Q: A tryptophan sits on a strand at the target's binding site, beside a helix and a greasy loop. What is the protein, and what binder faces it?

A: It is the RRM domain of Drosophila melanogaster nuclear RNA export factor 1, paired with a nanobody. The structures are computed, and every effect on binding is a model's judgment rather than a measurement.

Q: These are the sequences, each numbered straight through, with no antibody numbering scheme.

Target: WYQVTLQNAQIYEKETLLSALLAAMSPHVFIPQYWRVERNCVIFFTDDYEAAERIQHLGKNGHLPDGYRLMPRVRSGIPLV

Starting nanobody: QVQLVESGGGLVQTGDSLRLSCAASGRTSSIYLMGWFRQAPGKERELVAAIFVSSGNTYYADFAKGRFTISRDNAKNMLYLRMSSLKPEDTAVYYCAAYIVIPIGRADNFSLYWGQGTQVTVSS

The predicted pose of the binder on its target:
């Protein structure tokens, strides 16, 4: 499993963040798991290595329509229930 | 489980319009987002358009903007894609997809369900 942390993303709605991720991940389809807000971060998990790789590189080139750049941090981790 | 059945594909000519339909059944109350994806021969499946069930907010891939319209009939659990000004490069299998959200404590899990696909072929 991979943990993805979107730093300072708590101010955005889930729909906004998910839309940006789906657009950036195209053509690759992924399924985020255990999506939650923790402090000032949005956190989710994936077992998809290709998704994790794409998200890790996205932080340099990804952005929302309002100019905010996604700031993902990717690390290996097991989700806790 | 959610079942998705697409219809409305076919053979059309460049410049034509076509409307795809997707009927959703099963645990449809948990659907968070629905979308259309397409896969051309030798290419990976790509997002065409998506619509969020609660807000009605939409997203379109760049190639679809201005030509395709996604819509949903909430009462009937029907998803539509109206495609206009079709080009040969729009030839693909079009898939309906649904993201299901299941809350687990303070977190949300997503599951992704696919239809069987409907062929759209746009001739010169």
């Amino acid at each position: 499993w991979y943990q993805v942390t979107l730093q300072n993303a708590q101010i955005y709605e889930k729909e906004t963040l998910l839309s940006a991720l789906l657009a950036a991940m195209s053509p690759h389809v992924f399924i985020p798991q255990y999506w939650r807000v923790e402090r000032n971060c949005v956190i989710f998990f994936t077992d998809d290595y290709e998704a994790a790789e794409r998200i890790q590189h996205l932080g340099k080139n990804g952005h929302l329509p309002d100019g905010y750049r996604l700031m993902p941090r990717v690390r290996s981790g097991i989700p806790l229930v | 489980q959610v079942q998705l059945v697409e219809s409305g594909g076919g053979l059309v000519q460049t410049g034509d319009s076509l409307r795809l339909s997707c009927a959703a059944s099963g645990r449809t109350s948990s659907i968070y987002l629905m979308g259309w994806f397409r896969q051309a021969p030798g290419k990976e499946r790509e997002l065409v358009a998506a619509i969020f069930v609660s807000s009605g907010n939409t997203y379109y891939a760049d190639f679809a903007k201005g030509r395709f319209t996604i819509s949903r009939d909430n009462a009937k659990n029907m998803l539509y894609l109206r495609m206009s000004s079709l080009k040969p490069e729009d030839t693909a299998v079009y898939y309906c997809a649904a993201y299901i959200v299941i809350p687990i404590g303070r977190a949300d899990n997503f599951s992704l369900y696919w239809g069987q696909g409907t062929q759209v072929t746009v001739s010169s």

Each step edits the best design so far. We begin with F52L and N109I. In CDR2, F52 rests on the target's E15; in CDR3, N109 touches the target's Q33 and hydrogen-bonds to Y34's backbone. Is the pair expected to enhance or reduce affinity?

A: It is expected to reduce it sharply. No reliable binding pose emerges. Losing an aromatic face or a hydrogen bond could be responsible, but the two cannot be separated.

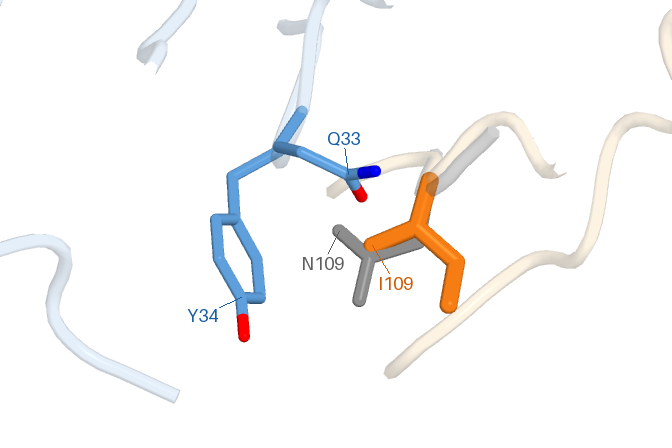
N109I near target Q33 and Y34, with the old side chain gray, the new one orange and target residues blue. These views use one predicted model apiece and draw its polar contacts as dashes; the text goes by what most predictions agree on, which may be fewer bonds.

Q: Next come S55K and F110D. S55 hydrogen-bonds to the target's E15, while F110 lies against its L18, P32 and W35. Do they compromise binding?

A: Yes, they are predicted to, and the binder's placement becomes uncertain. Aspartate is probably a poor match for that hydrophobic patch, though lysine may also contribute.

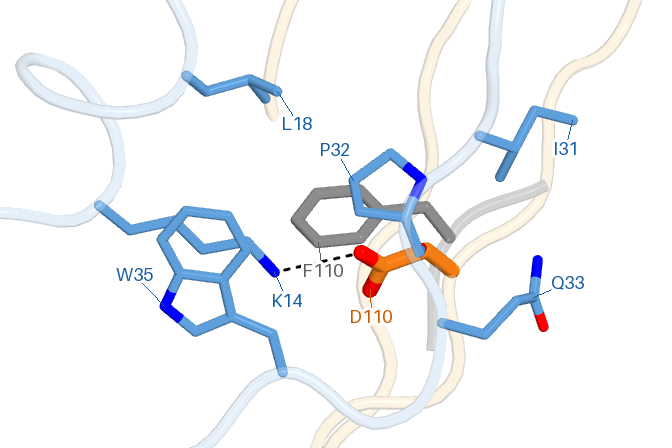
F110D with target K14, L18, I31, P32, Q33 and W35.

Q: D108 forms a salt bridge with the target's K14 and pairs its backbone with Y34 and W35. L112 touches the target's I31. Are D108R and L112I neutral together?

A: No, they are predicted to be detrimental. The pose is unresolved, but arginine would put a positive charge beside the target's lysine, a plausible source of repulsion.

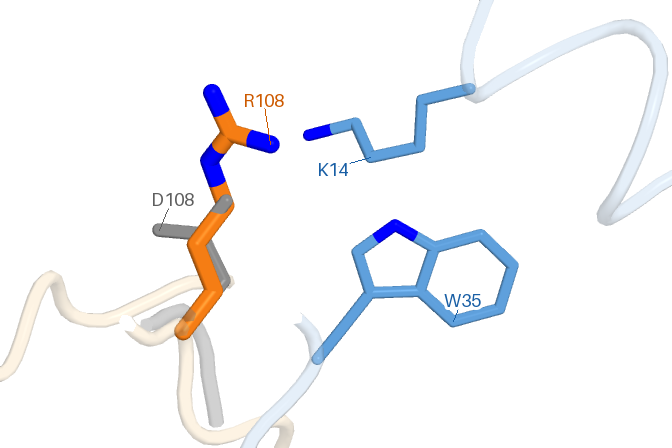
D108R beside target K14 and W35.

Q: Could S55D and Y99N boost binding? S55 bonds to the target's E15, and CDR3's Y99 to the backbone of target F30.

A: No, predicted binding falls steeply, with no dependable pose. Aspartate may repel E15, and asparagine is probably too short to make tyrosine's bond.

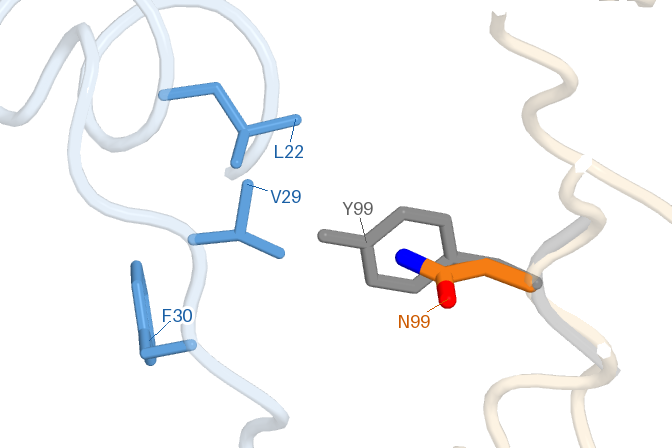
Y99N with target L22, V29 and F30.

Q: Y99P and L112I alter that same tyrosine and the leucine on the target's I31. Might this variant bind more poorly?

A: Yes, much poorer binding is expected. The model cannot place it with confidence. Proline lacks a backbone hydrogen-bond donor and may distort the base of CDR3.

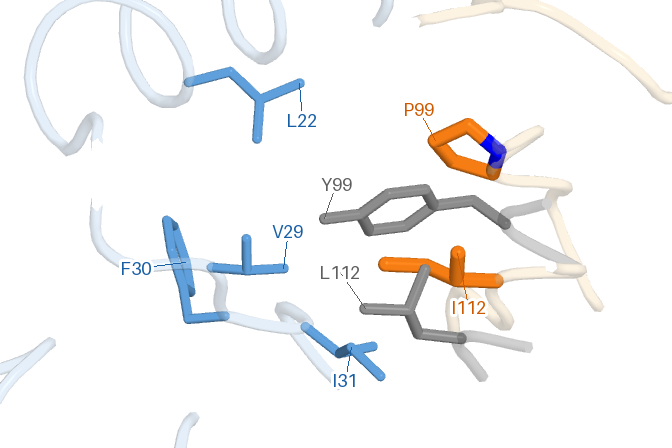
L112I and Y99P with target L22, V29, F30 and I31.

Q: CDR2's Y59 leans on the target's A23, and CDR3's S111 has no lasting contact. Are Y59L and S111L a gain or a loss?

A: A large predicted gain, and both carry forward. L59 reaches the target's L22 as well as A23, and the binder's framework L47 now packs and backbone-bonds with target P27. A compact hydrophobe may seat the helix more closely. L111 makes no stable contact, though it could help indirectly.

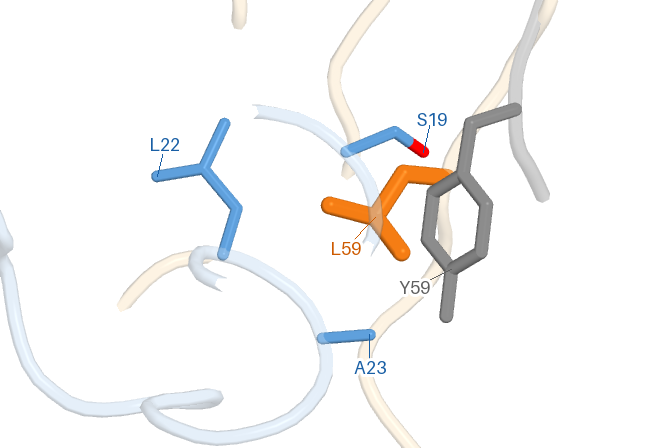
Y59L with target S19, L22 and A23.

Q: N109 now bonds to the target's Q33 and Y34, and F110 touches its K14, L18, P32 and W35. Should N109Q and F110W enhance or reduce affinity?

A: They are expected to reduce it greatly. Q109 only grazes Q33, W110 loses W35, and the binder's L59 slips off target A23. The larger side chains may crowd a snug region.

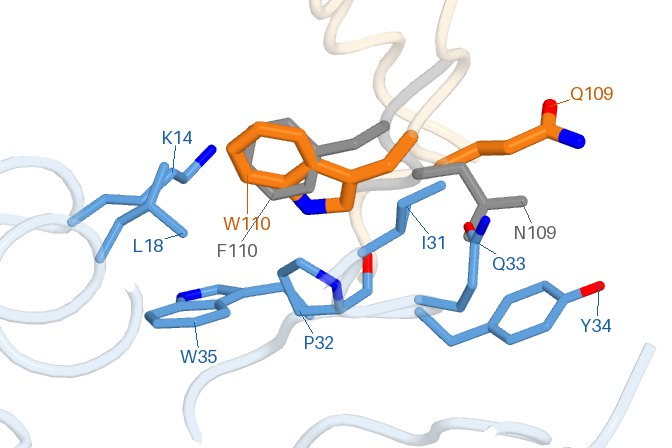
F110W and N109Q with target K14, L18 and I31 through W35.

Q: Do F52R and F110Y compromise binding? F52 covers the target's E15 and S19, and F110 occupies the patch beside W35.

A: Yes, severely, by prediction, leaving no trustworthy pose. Arginine may be no substitute for a flat ring on the helix, or tyrosine's hydroxyl may not fit the patch.

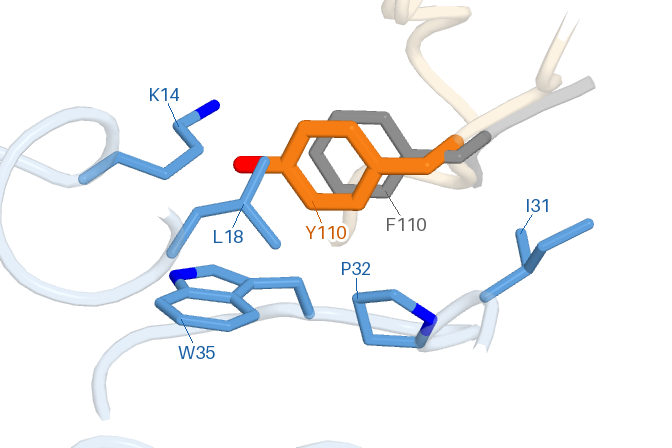
F110Y with target K14, L18, I31, P32 and W35.

Q: The binder's R106 sits near the target's like-charged R36, and D108 bridges to target K14. Is R106H with D108K neutral?

A: No, it is modelled as detrimental. H106 just brushes R36. K108 keeps the backbone pairing but faces K14 with the same charge, which likely outweighs any relief at 106.

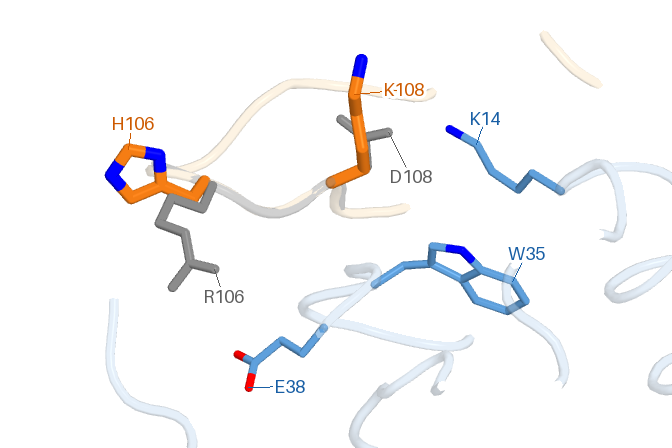
D108K and R106H with target K14, W35 and E38.

Q: S54 has no consistent target contact, and L59 touches the target's L22 and A23. Could S54K and L59Y boost binding?

A: No, they likely reduce it. K54 finds no partner. Y59 touches the target's A23 and S26 but not L22, and the binder's L47 stops packing on P27. That hints that leucine at 59 contributes to the earlier gain, although S54K clouds the comparison.

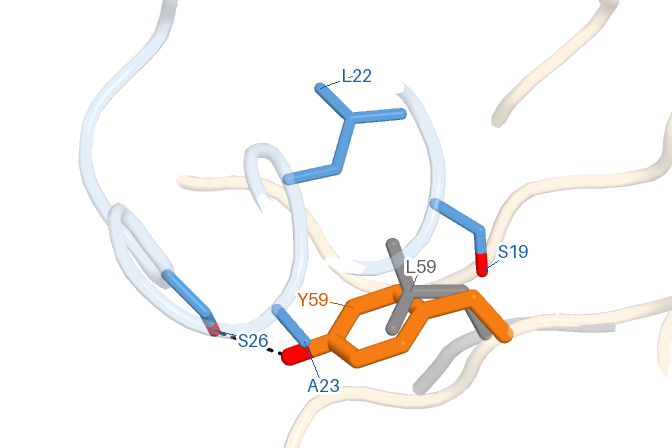
L59Y with target S19, L22, A23 and S26.

Q: F110M and L112V change the ring beside the target's W35 and the leucine on its I31. Might binding be poorer?

A: No, it is predicted to improve, and both edits are kept. M110 gives up the ring's contacts for I31 but retains the backbone bond to Q33. V112 stays on I31, the binder's Y99 joins them, and its R45 meets target V29. Hydrogen bonds from Y99 and N109 disappear, so better packing on this loop may compensate.

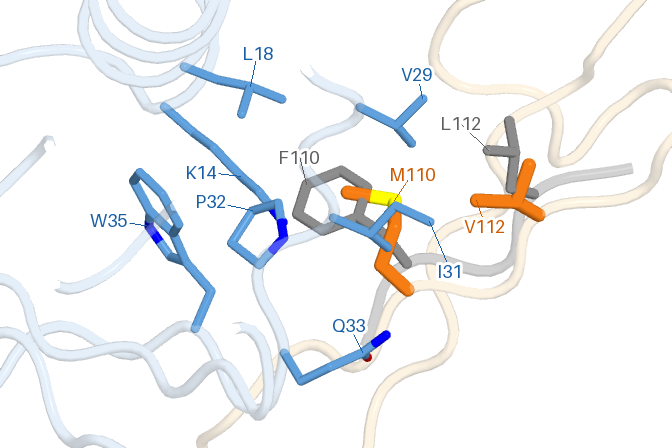
F110M and L112V with target K14, L18, V29, I31, P32, Q33 and W35.

Q: L59 rests on the target's L22, and Y99 on its I31. Are L59Q and Y99P a gain or a loss?

A: A heavy predicted loss. Q59 trades L22 for backbone bonds to the target's S19 and A23, P99 loses contact, and the binder's D108 parts from K14. New hydrogen bonds apparently cannot repay the lost packing and salt bridge.

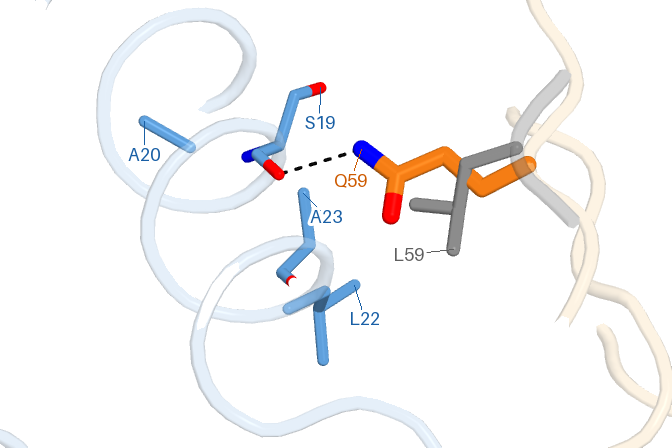
L59Q with target S19, A20, L22 and A23.

Q: CDR1's Y32 lies on the target's K14 and L18 and bonds to E15's backbone, while Y99 touches target I31. Should Y32H and Y99F enhance or reduce affinity?

A: A large reduction is expected. H32 loses its hold on the helix, whereas F99 still touches I31. The shorter histidine is the likelier cause, though the binder's R45 also leaves V29.

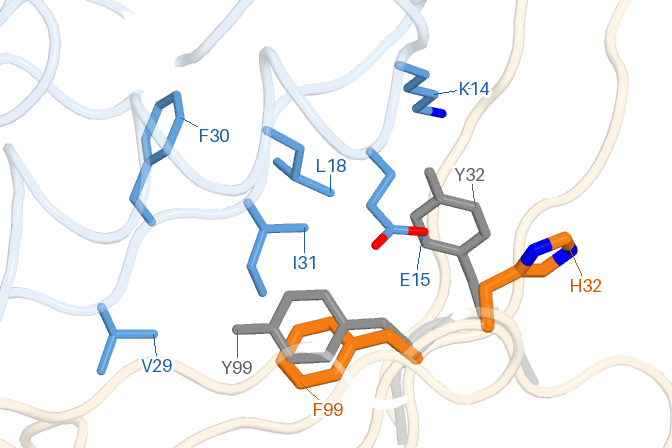
Y32H and Y99F with target K14, E15, L18, V29, F30 and I31.

Q: Y99T and D108E alter the contact with the target's I31 and the bridge to its K14. Do they compromise binding?

A: No, predicted binding is about level, and neither is adopted. E108 preserves the salt bridge and backbone pairing. T99 loses I31 and the binder's Y32 loses packing, but F52 and M110 pick up target L18, perhaps compensating. Tyrosine at 99 therefore seems replaceable here.

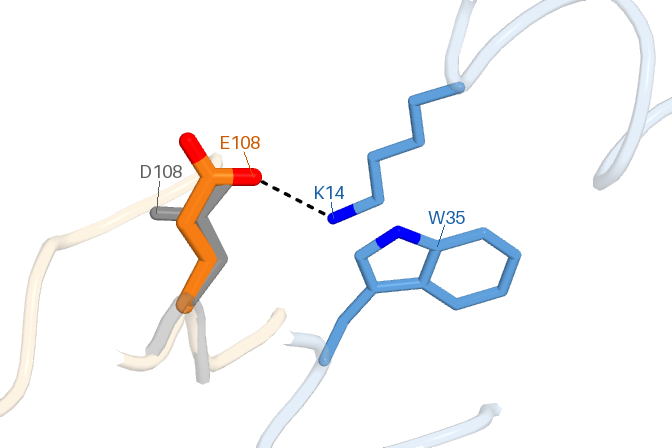
D108E beside target K14 and W35.

Q: The binder's A107 and N109 both touch the target's Y34. Are A107V and N109V neutral?

A: No, they are predicted to be beneficial, and both join the best design so far. Each valine packs on Y34, and V107 also reaches target R36. Valine favors an extended backbone, which may steady the strand pairing at D108 between them.

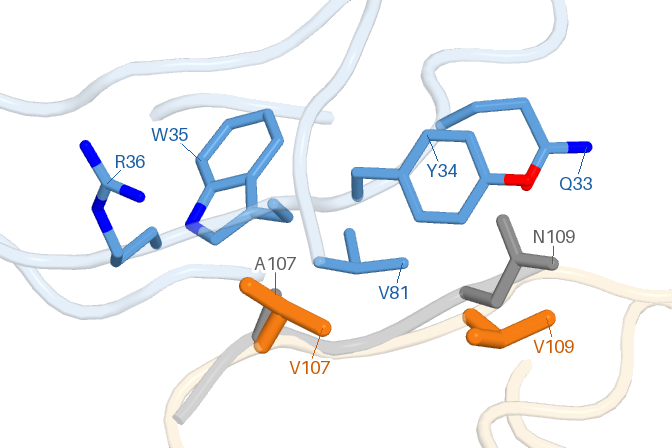
A107V and N109V with target Q33, Y34, W35, R36 and V81.

Q: F52 covers the target's E15 and S19, and CDR2's N57 hydrogen-bonds to E15. Could F52R and N57A boost binding?

A: No, a steep drop is predicted, without a credible pose. Arginine might attract E15, but that apparently cannot make up for losing both the ring and the hydrogen bond.

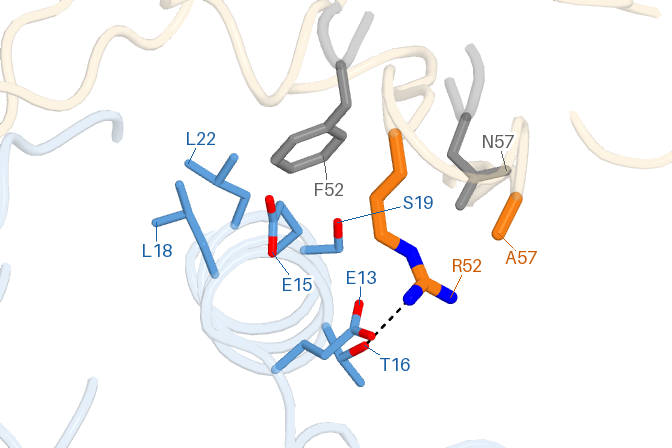
F52R and N57A with target E13, E15, T16, L18, S19 and L22.

Q: CDR1's L33 lightly contacts the target's L18 and L22, and L59 sits on L22. Might L33Q with L59E bind more poorly?

A: Yes, far poorer binding is expected, and no pose is convincing. Both put polar groups beside the target's leucines, probably shedding water without gaining a partner.

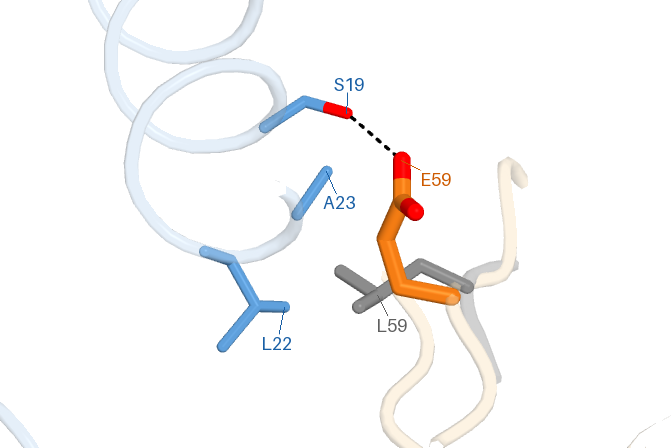
L59E with target S19, L22 and A23.

Q: Which design comes out best overall?

A: The one carrying Y59L, A107V, N109V, F110M, S111L and L112V. Its interface is confidently modelled, and its predicted binding is far better than at the start.

Final nanobody: QVQLVESGGGLVQTGDSLRLSCAASGRTSSIYLMGWFRQAPGKERELVAAIFVSSGNTLYADFAKGRFTISRDNAKNMLYLRMSSLKPEDTAVYYCAAYIVIPIGRVDVMLVYWGQGTQVTVSS

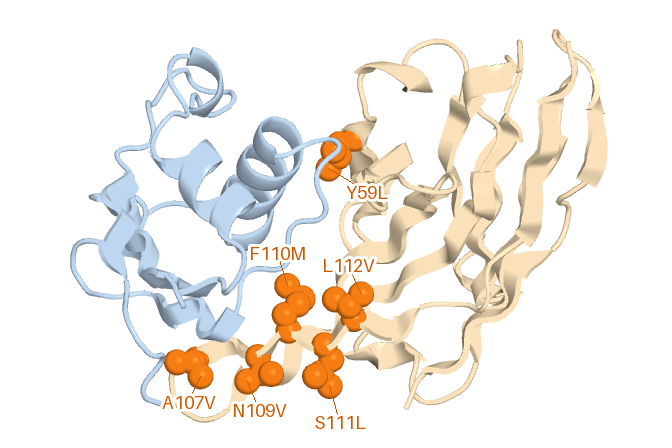
The final complex, with the target pale blue, the binder pale orange and side chains that differ from the start as orange spheres.

Q: What does this target want from a binder?

A: The predictions favor a CDR3 that pairs its backbone with the target's Q33 to W35. An acid at binder position 108 meets target K14, with valines on either side against Y34, while R106 bridges to target E38. Modest hydrophobes at 110 and 112 join Y99 on target I31.

Along the target's helix, they favor the binder's aromatic Y32 and F52, hydrogen bonds from S55 and N57 to target E15, and leucine at 59 against target L22. The framework's F37, R45, E46 and L47 cover the target's V29 and P27.

They disfavor a positive charge at 108, a larger ring or an acid at 110, polar residues at 59, proline at 99, and replacing the rings at 32 or 52. Because every edit comes paired with another, each preference remains an inference.